# Designing a minibinder for a molybdopterin-guanine dinucleotide biosynthesis adapter protein

Target, the bacterial molybdopterin-guanine dinucleotide biosynthesis adapter protein: MIDFPIPLLGFSAFSGTGKTTLLTRLLPILKRQGLRIAVAKHASHLFEIDHPRKDSYELRKAGASQMLVSARGRMALISESDTKLPEPGLGQMLDYLDTSHLDLVLVEGFKNEAIYKIELHRPALGKPLLCHTDPYIIAVATDEAIPGVPHCLPILNLNDPQEIAGFIRQYMHRYGENGLNDQPSHRLQRQLC

Starting binder: MSDITVNAIIDDPDGNGDPDVPAPVLIFARDRDTGRRLRVRAEAPLRELDEYLDEIAAALARR

All structures and binding outcomes here are computed predictions, not laboratory measurements.

## The strands and their neighbours

Q: Binder Ile10 makes a backbone hydrogen bond with target Val39. What does Ile10Leu do?

A: The modelled interface improves greatly, and this design becomes the parent, the basis for further steps. Leu10 keeps the same bond, and small contact shifts elsewhere do not explain the gain.

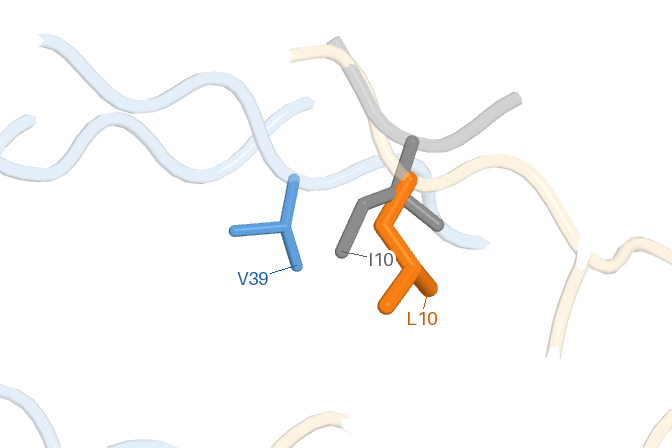
Ile10Leu beside target Val39, with the old side chain gray, the new one orange and target residues blue. Here and below, any dashes link polar atoms that lie close in one sampled model; the text counts only contacts that most of the models share.

Q: Binder Asp12 hydrogen-bonds through its backbone to target Lys31, Arg37 contacts target Leu85, Pro86 and Glu87, and Arg39 bonds to target Ser79 and Tyr96. How do Asp12Ala, Arg37Glu and Arg39Ile fare together?

A: The variant underperforms in silico, so the parent stays. Ala12 and Glu37 pair with the backbones of target Ile37 and Ser81, respectively, and Ile39 retains only the Ser79 bond. Binder positions 12 and 15 both release target Lys31, which may contribute.

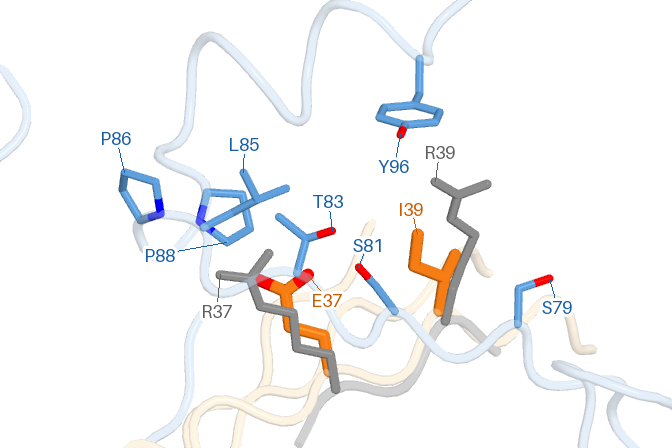
Arg37Glu and Arg39Ile near target Ser79, Ser81, Leu85 and Tyr96.

Q: Binder Tyr52 rests on target Ala71, and Ala61 on target Phe47. What follows from Tyr52Leu with Ala61Glu?

A: The pair is predicted to be tolerated, without displacing the parent. Leu52 meets target Tyr57 instead, while Glu61 still touches Phe47, so one contact may simply replace another.

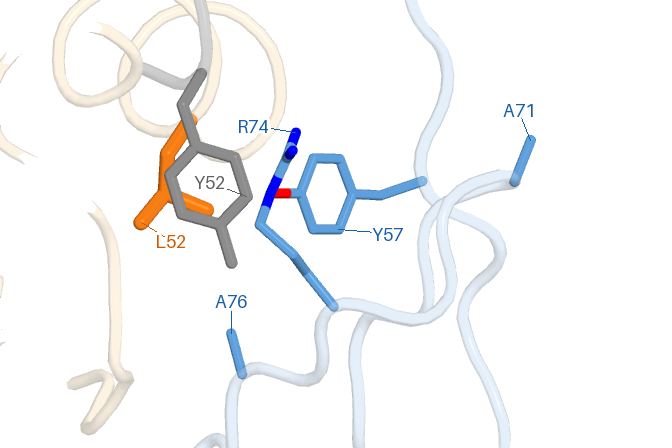
Tyr52Leu near target Tyr57 and Ala71.

Q: Binder Pro13 only grazes target Lys31, Arg36 and His101, while the binder's arginines at 37 and 39 reach target Leu85 to Glu87, Ser79 and Tyr96. What about Pro13Ala with Arg37Glu and Arg39Ile?

A: This is a better predicted binder, and all three substitutions carry forward. Ala13 makes backbone bonds to target Lys31 and Ile37, and binder Asp12 gains a salt bridge with Lys31. Glu37 bonds to target Ser81, and Ile39 keeps Ser79. The same arginine replacements appeared in the second step, so the difference lies at positions 12 and 13. Removing proline probably frees the backbone for hydrogen bonding.

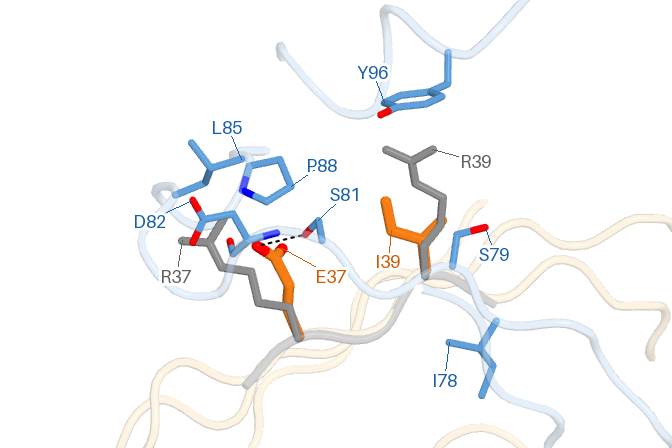
Arg37Glu and Arg39Ile near target Ser79, Ser81 and Tyr96.

## The loop and helix surface

Q: Binder Gly17 brushes target Leu27, Pro28 and Lys31, Glu51 forms a salt bridge with target Arg72, and Ile56 skims target Val69. How does the model treat Gly17Glu, Glu51Lys and Ile56Leu?

A: The modelled interface deteriorates sharply, and the parent stands. Glu17 gains a salt bridge with target Arg32, but Lys51 has no stable partner and Leu56 hardly reaches the target. Binder Ala13 also loses its backbone bonds. Either the charge reversal or the disturbed loop could be responsible.

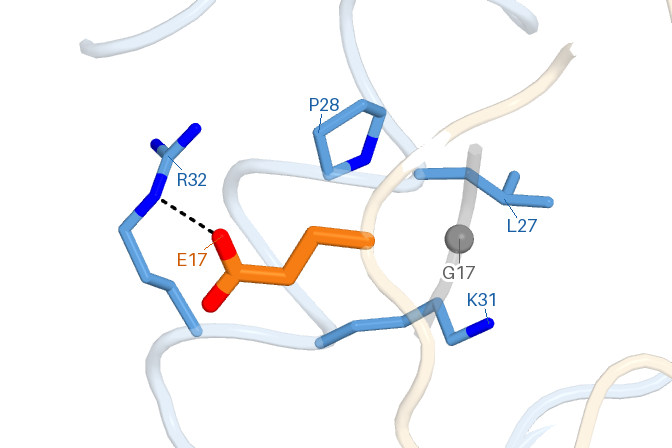
Gly17Glu near target Pro28, Lys31 and Arg32.

Q: Binder Gly17 lies loosely by target Pro28, and Ile39 pairs with the backbone of target Ser79. What happens with Gly17Ala and Ile39Phe?

A: By the model, this variant is less likely to bind, and it is dropped. Ala17 leans on Pro28 and Phe39 keeps the pairing, yet binder Ala13 again loses its backbone bonds. The loop may need glycine's flexibility, although neither Gly17 substitution is tested alone.

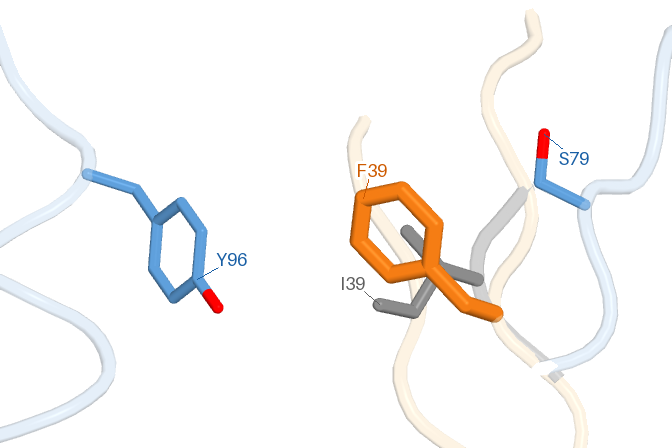
Ile39Phe near target Ser79 and Tyr96.

Q: Binder Asp12 contacts target Leu27, Lys31 and Ile37, and Asp54 hydrogen-bonds to target His45. What comes of Asp12Glu with Asp54Tyr?

A: The variant outperforms the parent in silico and replaces it. Glu12 keeps its backbone bonds but loses the Lys31 salt bridge. Tyr54 gives up the hydrogen bond and lies against target His45 and Phe47. Aromatic packing is a plausible source of the gain, though the two substitutions are not separated.

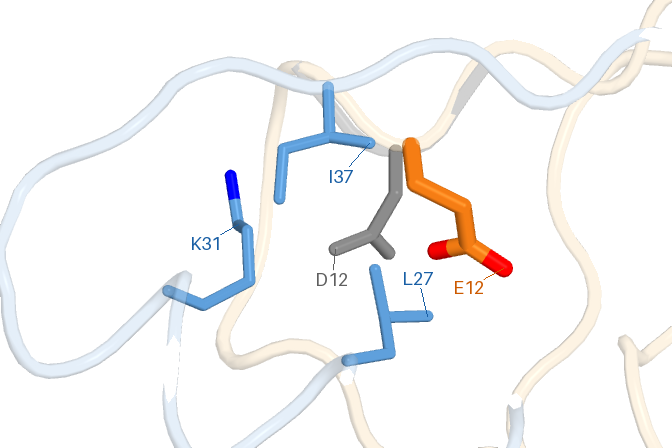
Asp12Glu beside target Leu27, Lys31 and Ile37.

Q: Binder Glu12 contacts target Leu27, Lys31 and Ile37, and Ala59 touches target Tyr57. What is the effect of Glu12Ala with Ala59Glu?

A: The combination is predicted to be advantageous and becomes the parent. Ala12 keeps Leu27 and Ile37, binder Gly15 regains its bond to Lys31, and Glu59 has no lasting contact. Binder Arg62 no longer sits near target Arg53, perhaps easing repulsion. Ala12 also featured in the second step, when Pro13 was still present, so its value may depend on context.

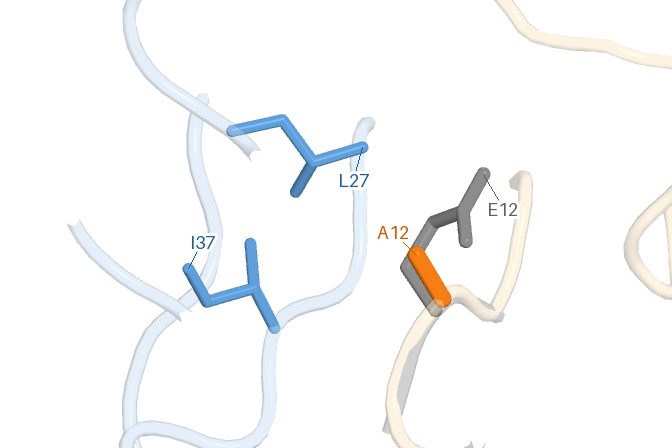
Glu12Ala beside target Leu27 and Ile37.

## The helix and its approach

Q: Binder Pro45 sits against target Arg74, and Tyr52 against target Ala71. How do Pro45Leu and Tyr52Arg perform?

A: They are predicted to be severely damaging and are discarded. The model finds no reliable binding arrangement. Arginine may be repelled by target Arg72 and Arg74, or losing proline may unsettle the start of the helix.

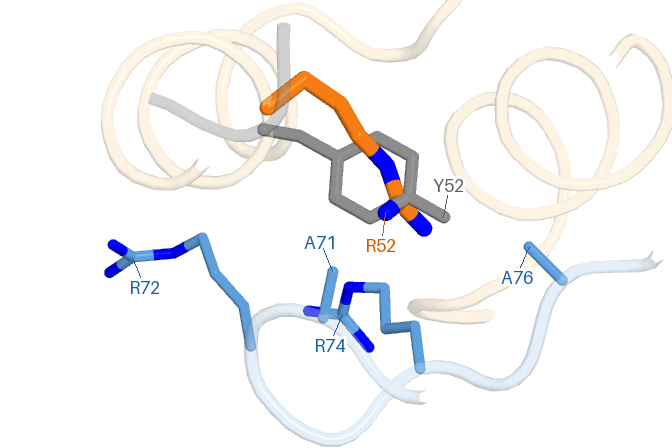
Tyr52Arg overlaid on the parent's pose, near target Ala71, Arg72 and Arg74.

Q: Binder Leu46 nestles among target Leu23, Thr24 and Leu27. What does Leu46Asp do?

A: It yields a far poorer predicted binder, leaving the parent in place. The model cannot place it with confidence, probably because a short, charged side chain suits this largely hydrophobic patch badly.

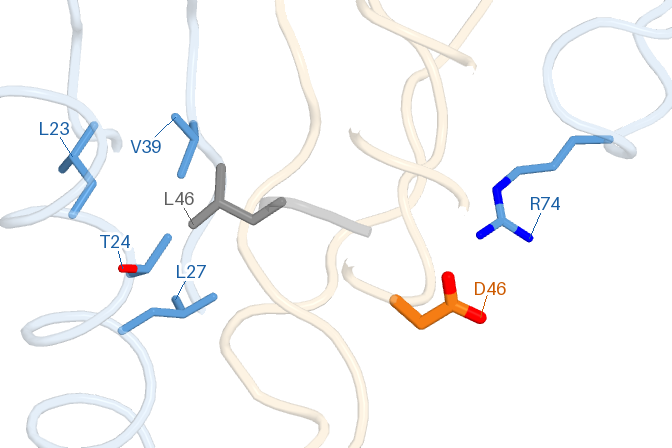
Leu46Asp overlaid on the parent's pose, near target Leu23, Thr24 and Leu27.

Q: Binder Ile39 pairs with target Ser79, Asp50 bonds to target Thr20 and Lys41 while lying near target Glu108, and Arg63 has no regular partner. What about Ile39Gln, Asp50Arg and Arg63Gln?

A: The set underperforms in silico and is not kept. Gln39 preserves the pairing, and Gln63 stays free. Arg50 still touches Lys41 but loses the salt bridge and the Thr20 hydrogen bond, a likely cost despite removing the like-charge contact with Glu108.

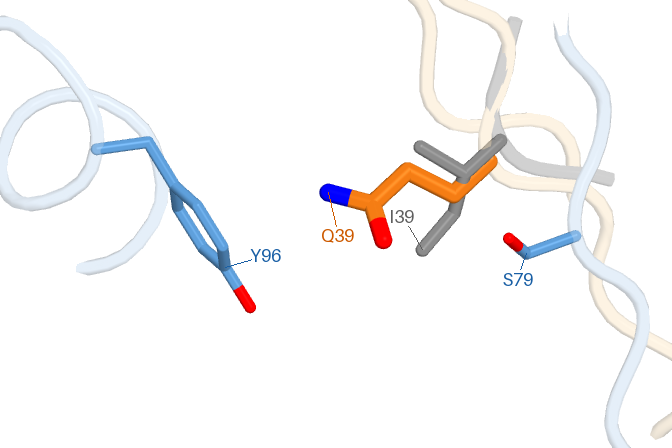
Ile39Gln near target Ser79 and Tyr96.

## The N-terminus, helix and strand edge

Q: Binder Met1 lies on target Leu46 and Phe47. What does Met1Phe change?

A: Predicted binding is about the same, so Met1 stays. Phe1 touches target Phe47 and Glu48, apparently an even trade at the end of the chain.

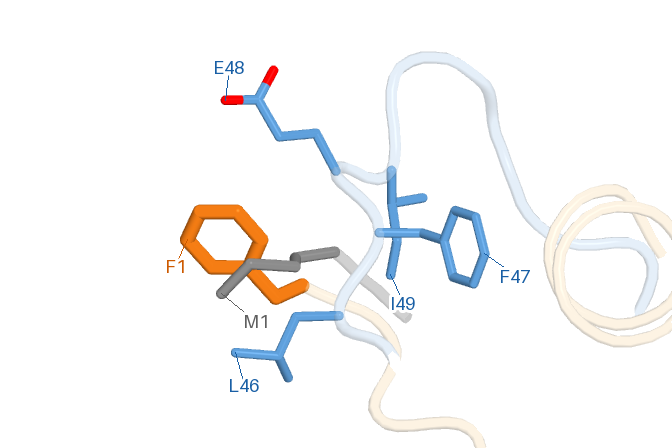
Met1Phe near target Leu46, Phe47 and Glu48.

Q: Binder Met1 touches target Leu46 and Phe47, Ile4 contacts target His45 and Phe47, and Ala42 meets target Ala76. How do Met1Tyr, Ile4Leu and Ala42Met fare?

A: The modelled interface deteriorates, and the parent remains. Tyr1 adds a hydrogen bond to target Glu48, while Leu4 and Met42 keep their partners. Binder Thr5 loses contact with target His42, but the contacts offer no clear cause.

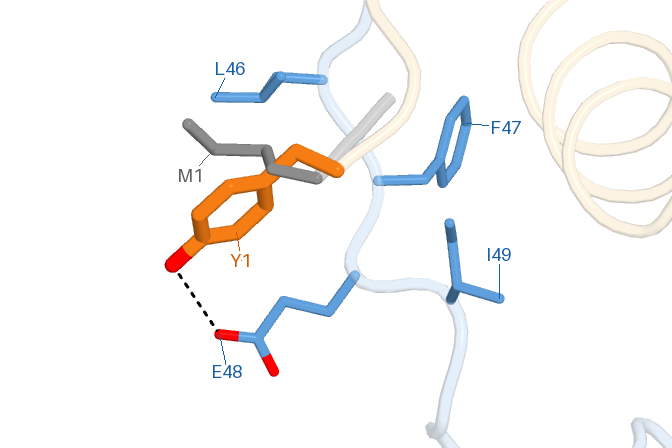
Met1Tyr near target Leu46, Phe47 and Glu48.

Q: Binder Leu53 presses against target Lys41. What results from Leu53Glu?

A: The design is much less likely to bind, by the model, and is set aside. No dependable pose emerges. Although glutamate could pair with lysine, leucine probably covers Lys41's hydrocarbon stem and may also support the binder's core.

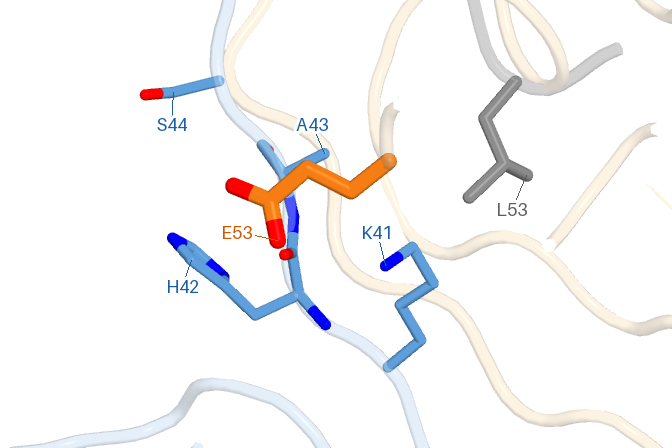
Leu53Glu overlaid on the parent's pose, near target Lys41, His42 and Ala43.

Q: Binder Asp3 touches target Leu46, Glu37 sits loosely by target Ser79 to Ser81 and Thr83, and Ala42 meets target Ala76. What do Asp3Glu, Glu37Arg and Ala42Gly do?

A: The variant performs like the parent in silico and is not adopted. Glu3 bonds to target Ser44, Arg37 bonds to the backbone of target Ser81, Leu85 and Pro86, and Gly42 largely lets go of Ala76. Gains and losses may cancel.

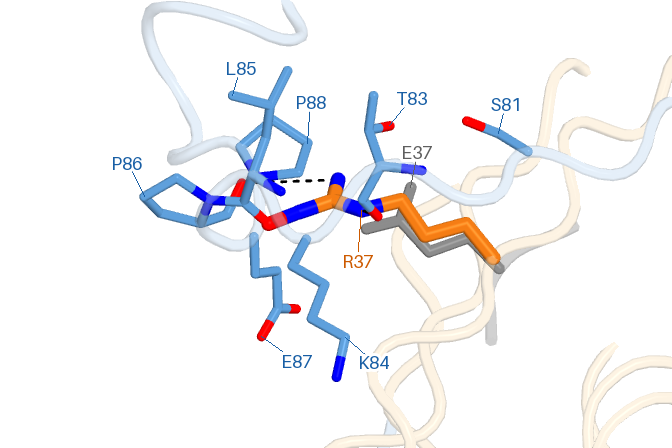
Glu37Arg near target Ser81, Leu85 and Pro86.

## What this target wants

The best design comes from the eighth step and is a far better predicted binder than the start, carrying Ile10Leu, Asp12Ala, Pro13Ala, Arg37Glu, Arg39Ile, Asp54Tyr and Ala59Glu.

Its sequence: MSDITVNAILDAADGNGDPDVPAPVLIFARDRDTGRELIVRAEAPLRELDEYLYEIAAELARR

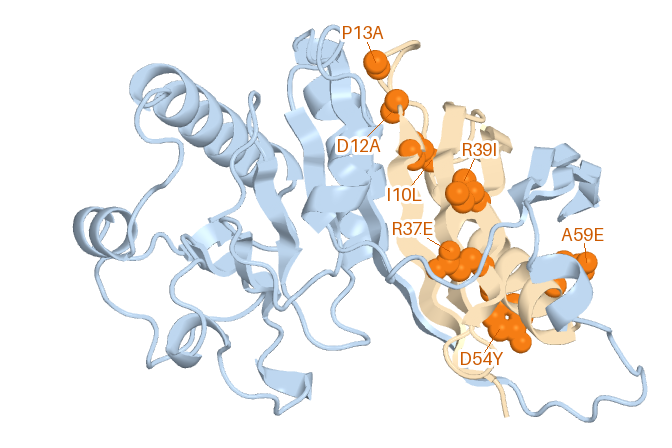
The final complex, with the target pale blue, the binder pale orange and side chains that differ from the start shown as orange spheres.

The modelled interface rests on backbone pairing: binder positions 2 to 10 run along target Phe47 to Val39, and positions 39 and 41 pair with target Ser79 and Leu77. The predictions most clearly favor leucine at binder position 10, at 46 against target Leu23, Thr24 and Leu27, and at 53 against target Lys41.

With less certainty, since these substitutions came in groups, they favor a loop with Ala12, Ala13 and Gly17 that bonds to target Lys31 and Ile37. They also favor Tyr54 against target His45 and Phe47, Asp50 by target Thr20 and Lys41, and Glu51 by target Arg72. Positions 1, 37 and 61 appear more permissive.

The predictions argue against acidic side chains at binder positions 46 and 53 and, more tentatively, against basic ones at 50 to 52 or replacing Pro45.